# Swapping residues in an antibody Fv against a tRNA deaminase

The target, tRNA(adenine(34)) deaminase from the Bacteroidota/Chlorobiota group: MTDDDVMMHRCEALGREAAAKGEAPVGAVIVQNGIIISEAQEASKSKQDITCHAEIEAIRLATQKLHNRILSDCELYTTHEPCVMCSYVIRFHRIRRVVYKNASEYLGGDTSSMPVLTTGEVPAHWSKPPVVERWDDAGG

The starting antibody Fv: VH: QVQLVQSGAEVRKPGASVKVSCKASGDTFSNSQISWVRQAPGQGLEWMGSILLSLGRAAYAQKFQGRVTITADESTSTAYMELSSLRSEDTAIYYCARVAPGGPYFDSWGKGTLVTVSS VL: DIQMTQSPSTLSASIGDRVTITCRASEGIYYDLAWYQQKPGKAPKLLIYKTDTLQSGAPSRFSGSGSGTDFTLTISSLQPDDFATYYCQQNYRSSFTFGGGTKLEIK

Predicted starting complex, target first:
Amino acid sequence: MTDDDVMMHRCEALGREAAAKGEAPVGAVIVQNGIIISEAQEASKSKQDITCHAEIEAIRLATQKLHNRILSDCELYTTHEPCVMCSYVIRFHRIRRVVYKNASEYLGGDTSSMPVLTTGEVPAHWSKPPVVERWDDAGG
Amino acid sequence: QVQLVQSGAEVRKPGASVKVSCKASGDTFSNSQISWVRQAPGQGLEWMGSILLSLGRAAYAQKFQGRVTITADESTSTAYMELSSLRSEDTAIYYCARVAPGGPYFDSWGKGTLVTVSS
Amino acid sequence: DIQMTQSPSTLSASIGDRVTITCRASEGIYYDLAWYQQKPGKAPKLLIYKTDTLQSGAPSRFSGSGSGTDFTLTISSLQPDDFATYYCQQNYRSSFTFGGGTKLEIK
């Protein structure tokens, strides 16, 4: 079992917990150089706030715990492809690598016609996009 | 600039444990990660684990999981590495190193602590 | 773990020579590679990070190149101070493995 597998399985457990509460089954983890900084679940329904996606909740916690808005040595793991909103936030915070399992049916930031997560068609002062990898559930 | 000061050399018998300290000074310490890297005589470098001092949260290399414990005291800016169930092959120089901002590469190193395990 | 293979293990060279040391990763590590110099009895010292970025204070005769799996450290004109052991290190994923080292000796 690789380190990516461990982190993704943790995201899946968080997603199952969110689903048990009536939320979308999304979990996310922020890792800095092998150390888990933050974990989060989808909370948009319970908080009545569309910005409370698992990815954004994890980023909020990570910036608080690290006292730093620049997360350029951090990796984001999530069960689902970040949407265009989450993709903008990911790029703003300069996260270096994103790993996700399930593609989005809607406005996914990697696979849709609006690839905010990966596009080079951004203002010159934006950082380079993260490395984006799709996780293969080879061992379950 | 970060300066890392390590504790002195140790001699232990097999089966014992050892705890090495690494005191950091300079720069914003609370945001620092400290790593432990060892080097057996005539051998290369081997990462053992790291700790984020502000959270006291550590990560470990799989090889050392269960035998190594990395801790921190933020109030004294000191990281500790404890290795248990020592064997002769654990004889090595143990370095602490600061993970650079934007790491994980090691931009400042302690002088090393020799741990000798002999019967 | 990502295995890092350095070659050669030992290299003999003369002052003024151009020296090349290589490092190969067992899987792609993007640009996440660092080079360290270690002299006998001393701690390692960071020379290059992110493949080709020279650490502050390191001599400009050192350069790095590569991507993916194949990486090179080059010394453009060898100086007496450069006789040491050199290590590469991947920092793409945890374990942060080091190569086995290249000992650079005077010919």

The site centers on the target's strands and loop from Gln32 to Ser38, along with strand residues Glu75, Arg97, Val131 and Glu133. Helices contribute Asp3, Asp4, Lys65 and Leu66, and other loops supply Ser72, Asp73 and Arg96. Antibody residues are marked H: (heavy) or L: (light) and numbered sequentially along each chain, while target residues have no prefix.

All structures and binding effects here are computed with a model, not measured. Each variant is compared with the parent sequence, the best design up to that point.

1. H:Arg57 in CDR-H2 rests against Ile35 and hydrogen-bonds to the Ile36 backbone, but lies near the like-charged Lys65. What does H:R57I do? Predicted affinity decreases. The variant has no reliable pose, so contacts cannot explain why a hydrophobic side chain fares poorly beside Ile35.

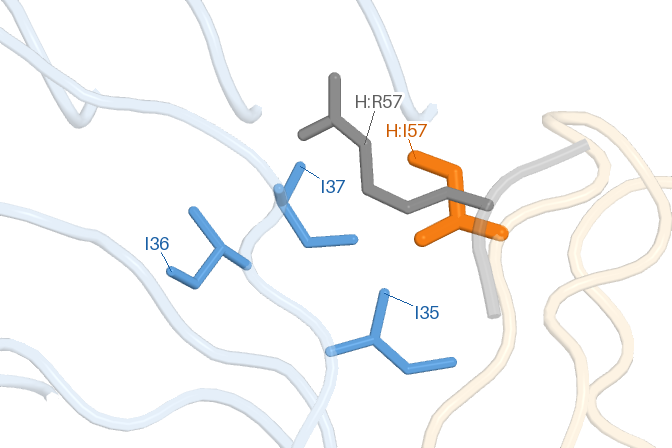
H:R57I beside Ile35, Ile36 and Ile37, with the old side chain gray, the new one orange and target residues blue. In every panel, a dashed line is a polar contact in that particular model; only those that persist from model to model count as bonds in the text.

2. H:Gly102 in CDR-H3 grazes Asp73, and L:Phe96 in CDR-L3 lies against Asn33. How does H:G102Y/L:F96E fare? It is strongly disfavored by the calculation, and its placement is uncertain. Tyrosine may crowd the loop, or glutamate may be a poor substitute for an aromatic surface.

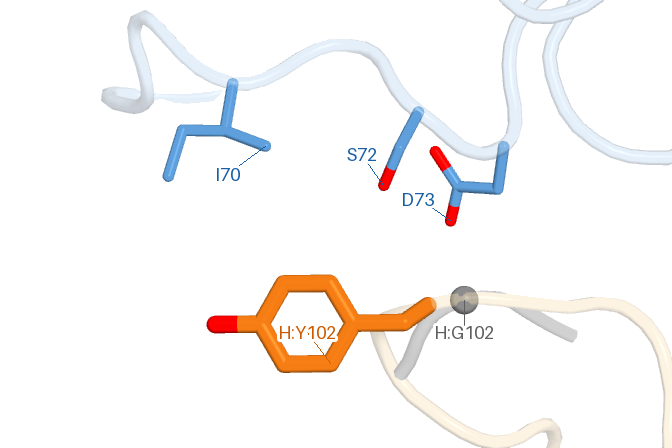
H:G102Y near Ile70, Ser72 and Asp73, overlaid on the parent's pose.

3. L:Tyr30 in CDR-L1 contacts Val131. L:Tyr92 in CDR-L3 leans on Arg97, hydrogen-bonds to it and Glu133, and reaches Arg96 through its backbone. What follows from L:Y30F/L:Y92L? The pair is inferior by the score, with no dependable pose. Leucine may miss the flat ring's fit against Arg97, though the swap at L:30 could also be responsible.

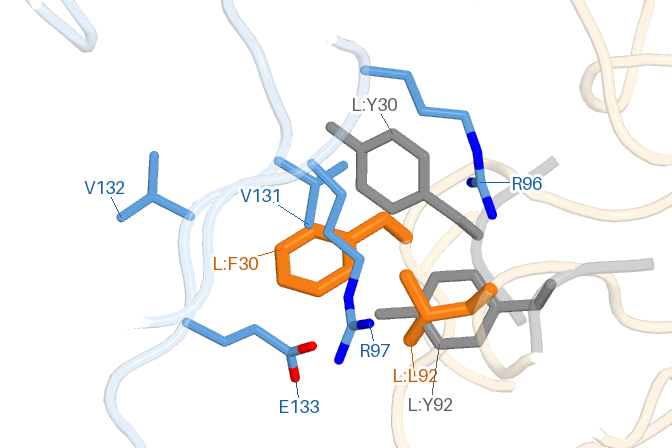
L:Y30F/L:Y92L with Arg96, Arg97, Val131 and Glu133.

4. L:Asp32 in CDR-L1 forms a salt bridge with Arg96, while H:Arg57 contacts Ile35 and Ile36. What happens when H:R57Q/L:D32N makes both neutral? Predicted affinity falls sharply, and the complex is not confidently modelled. Losing the salt bridge is a plausible cause, but neither swap is tested alone.

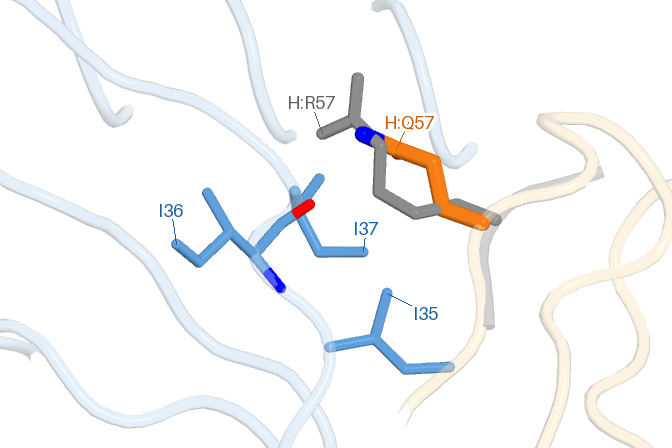
H:R57Q beside Ile35, Ile36 and Ile37.

5. In CDR-H3, H:Gly102 brushes Asp73 and H:Pro104 sits against Asn33. Does H:G102Y/H:P104Q help or hurt? It is expected to reduce affinity greatly. No clear pose emerges. Both poorly scoring variants with H:Tyr102 suggest little room there, although each carries a second swap.

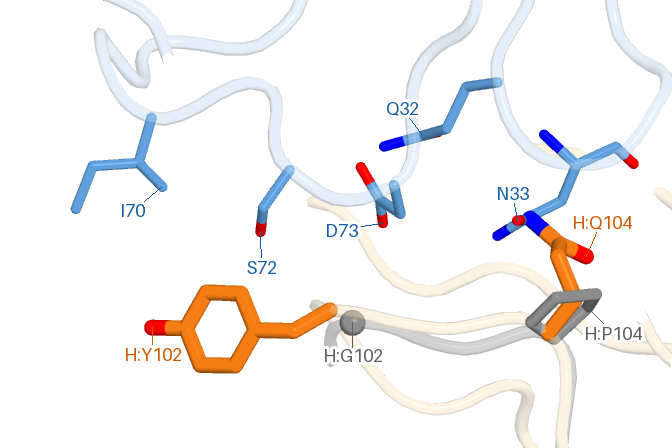
H:G102Y/H:P104Q near Gln32, Asn33, Ser72 and Asp73, overlaid on the parent's pose.

6. H:Ser50 in CDR-H2 makes marginal contact with Ile35, and H:Pro104 meets Asn33. Where does H:S50M/H:P104N rank? It is far inferior by the score and cannot be placed with confidence. Methionine might overfill the space near Ile35, but its effect cannot be separated from the asparagine's.

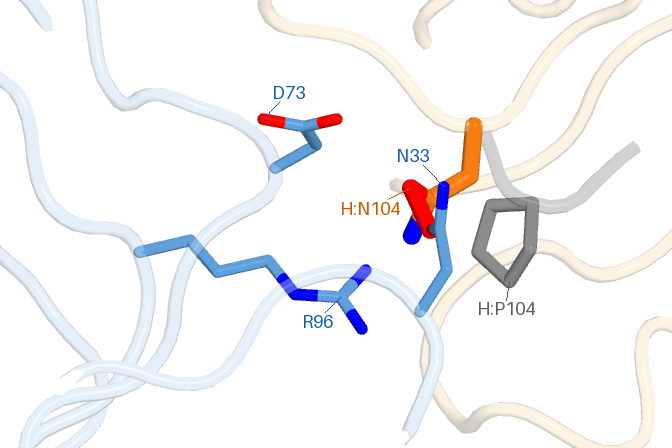
H:P104N with Asn33, Asp73 and Arg96.

7. L:Thr53 in CDR-L2 has no consistent target contact, whereas H:Pro104 touches Asn33. What comes of H:P104T/L:T53I? The calculation strongly disfavors it. With no trustworthy pose, the contacts offer no explanation and single out neither swap.

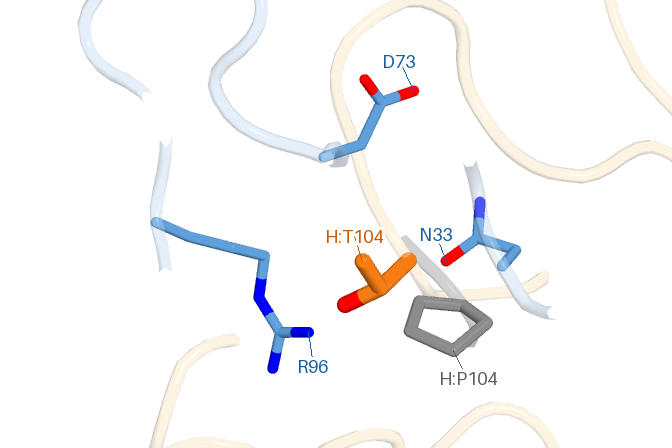
H:P104T with Asn33, Asp73 and Arg96.

8. H:Ala59 in CDR-H2 lies against Ile35, and H:Val99 in CDR-H3 just reaches Asn33. What is the effect of enlarging both with H:A59L/H:V99Y? A large decrease in affinity is predicted, and the pose is unresolved. One or both side chains may be too bulky for the approach to this target loop.

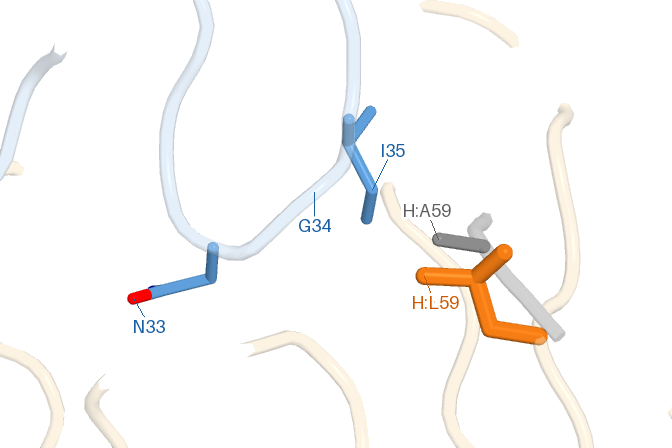
H:A59L near Asn33, Gly34 and Ile35.

9. H:Arg57 still contacts Ile35 and the Ile36 backbone, close to Lys65. How does H:R57T compare? Predicted affinity is essentially unchanged, and the parent sequence stays. Threonine keeps the Ile35 contact but lacks the hydrogen bond, a loss perhaps offset by removing repulsion from Lys65. That bond alone is therefore unlikely to explain variant 1.

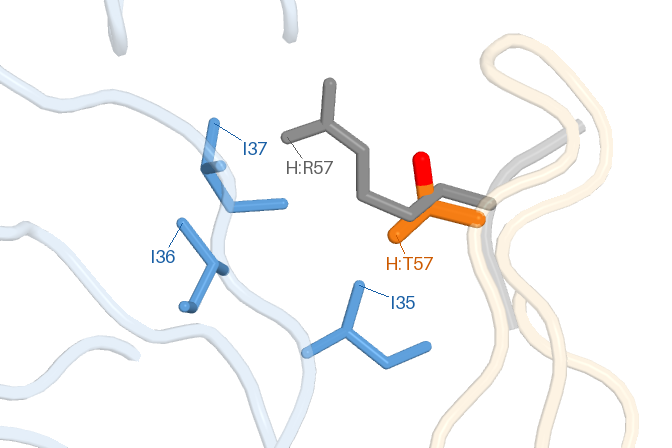
H:R57T beside Ile35, Ile36 and Ile37.

10. H:Pro104 contacts Asn33, and L:Ser94 in CDR-L3 hydrogen-bonds to Asp3. What does H:P104F/L:S94G bring? It is expected to reduce affinity substantially. The model settles on no firm pose. Phenylalanine may be too large for its place, though the pairing leaves this unproven.

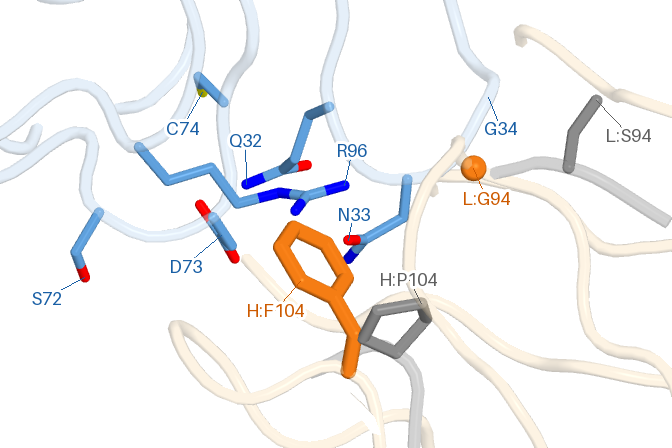
H:P104F/L:S94G near Asn33, Gly34, Asp73 and Arg96, overlaid on the parent's pose.

11. L:Tyr92 hydrogen-bonds to Arg96, Arg97 and Glu133, while L:Ser95 in the same loop has no lasting contact. How does L:Y92F/L:S95K perform? Predicted affinity increases, and this becomes the parent sequence. L:Phe92 lies against Arg97, Val131 and Glu133, and L:Lys95 forms a salt bridge with Asp3. H:Gln33 gains contact with Asn33 and the L:Asn91 backbone bonds to Arg96, while the H:Pro104–Asn33 packing and L:Ser94–Asp3 bond are lost. The new charge pair and broader ring contact may both contribute.

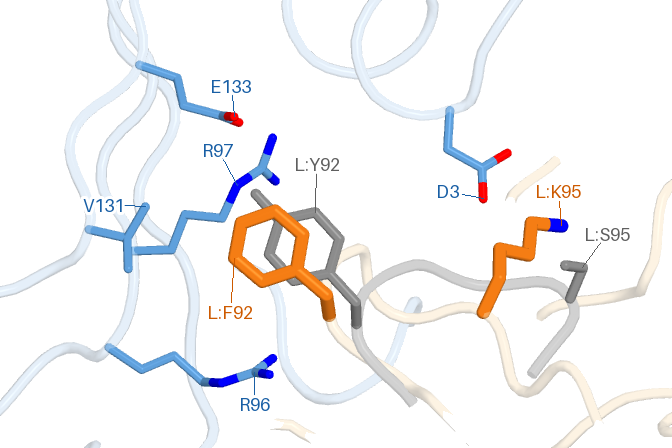
L:Y92F/L:S95K with Asp3, Arg96, Arg97, Val131 and Glu133.

12. In this parent, L:Arg93 pairs with Glu133 near the like-charged Arg97, and L:Ser94 touches Asn33 and hydrogen-bonds to Glu75. What results from L:R93Q/L:S94H? The variant is much inferior by the score, with no convincing pose. Glutamine gives up a salt bridge and histidine may crowd the Asn33 loop, so either could be the cause.

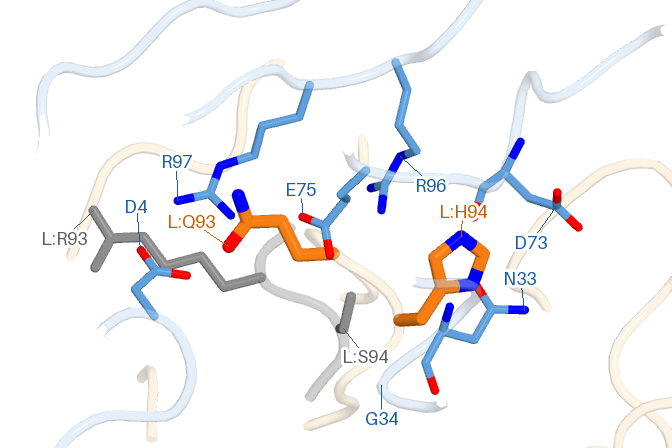
L:R93Q/L:S94H near Asp4, Asn33, Glu75 and Arg97, overlaid on the parent's pose.

13. H:Pro104 now only skims Asn33 and Arg96. What does H:P104T do alone? It is favored by the calculation and carried forward. Threonine packs against Arg96, and new hydrogen bonds join the H:Gly102 backbone to Asp73, and both the H:Gly103 backbone and L:Asn91 to Asn33. H:Gln33 loses its Asn33 contact. A small residue without proline's constraint may let the loop settle closer. Variant 7 may have differed because of L:T53I or its earlier CDR-L3.

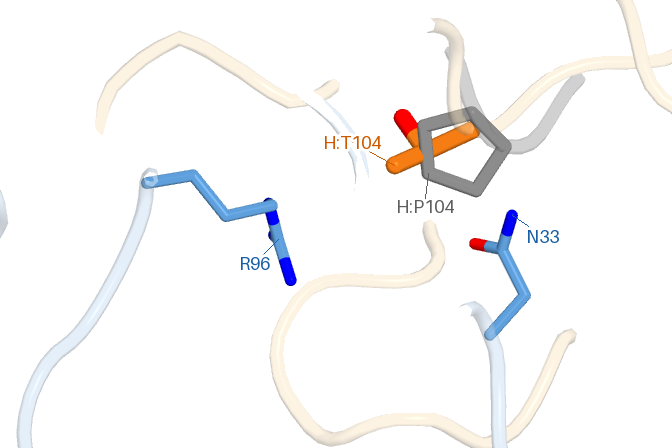
H:P104T between Asn33 and Arg96.

14. L:Lys95 lies against Asp3 and forms a salt bridge with it. What is the outcome of L:K95Y? Predicted affinity drops steeply. Tyrosine hardly reaches Asp3, and the L:Phe92 backbone loses a hydrogen bond to Arg96. This single swap suggests that positive charge matters here, though the ring may also disturb the loop.

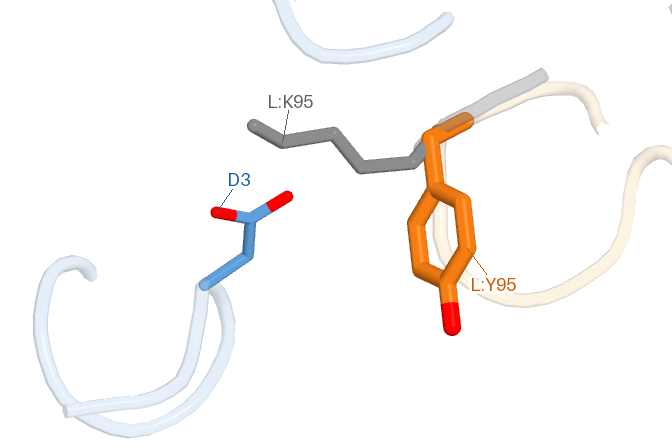
L:K95Y beside Asp3.

15. H:Leu53 in CDR-H2 makes no persistent target contact, and L:Ser94 hydrogen-bonds to Glu75. How does H:L53P/L:S94G turn out? It is expected to enhance affinity and is kept. H:Pro53 also stays off the target, and L:Gly94 only brushes Asp3, Asn33, Gly34 and Glu75. H:Leu55 gains contact with Ile37, while H:Asn31 loses a hydrogen bond to the Leu66 backbone. Proline may reshape CDR-H2 or glycine may ease CDR-L3's fit, but neither is isolated.

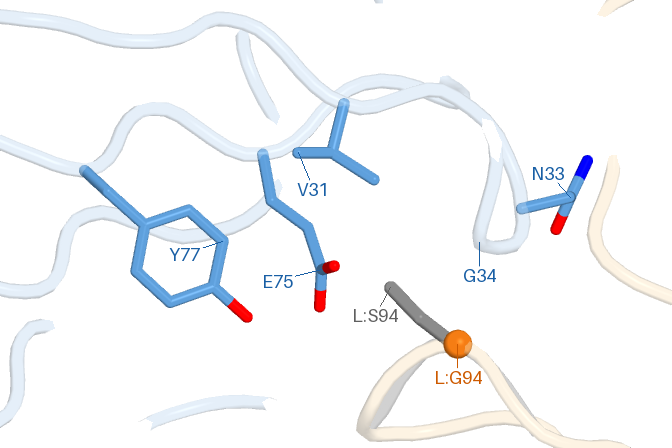
L:S94G near Asn33, Gly34, Glu75 and Tyr77.

The best design overall carries H:L53P/H:P104T/L:Y92F/L:S94G/L:S95K. It is far superior to the start by the score and has a confidently modelled interface.

Its sequence: VH: QVQLVQSGAEVRKPGASVKVSCKASGDTFSNSQISWVRQAPGQGLEWMGSILPSLGRAAYAQKFQGRVTITADESTSTAYMELSSLRSEDTAIYYCARVAPGGTYFDSWGKGTLVTVSS VL: DIQMTQSPSTLSASIGDRVTITCRASEGIYYDLAWYQQKPGKAPKLLIYKTDTLQSGAPSRFSGSGSGTDFTLTISSLQPDDFATYYCQQNFRGKFTFGGGTKLEIK

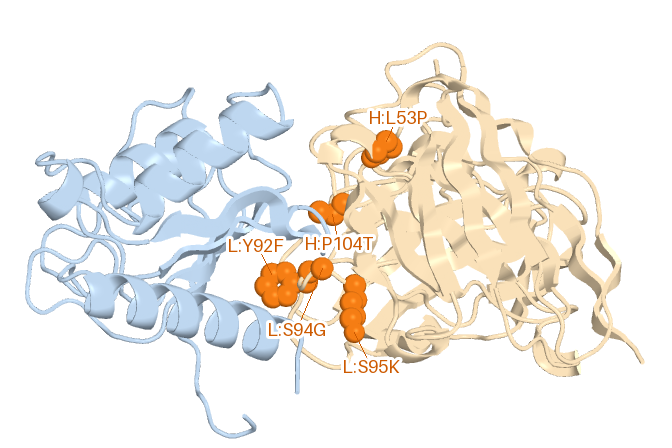
The final complex, with the target pale blue, the antibody pale orange and side chains that differ from the start as orange spheres.

For this target, the predictions favor a CDR-L3 with complementary charges: lysine at L:95 for Asp3 and arginine at L:93 for Asp4 and Glu133. An aromatic ring at L:92 covers Arg97, Val131 and Glu133, with L:Tyr30 also against Val131 and L:Phe96 against Asn33. Arg96 is met by the acidic L:Asp32, the small H:Thr104 and the CDR-L3 backbone.

The favored CDR-H3 keeps glycines at H:102 and H:103, whose backbones bond to Ser72, Asp73 and Asn33. H:Gln33 and L:Asn91 supply amide partners for Gln32 and Asn33. In CDR-H2, H:Leu52 and H:Leu55 offer hydrophobic surface to Ile35 and Ile37, and H:57 accepts arginine or threonine.

The calculations argue against isoleucine at H:57 and tyrosine at L:95. On the weaker evidence of paired swaps, they also discourage neutralizing L:Asp32 or L:Arg93 and adding bulk near the Asn33–Ile35 stretch or Asp73.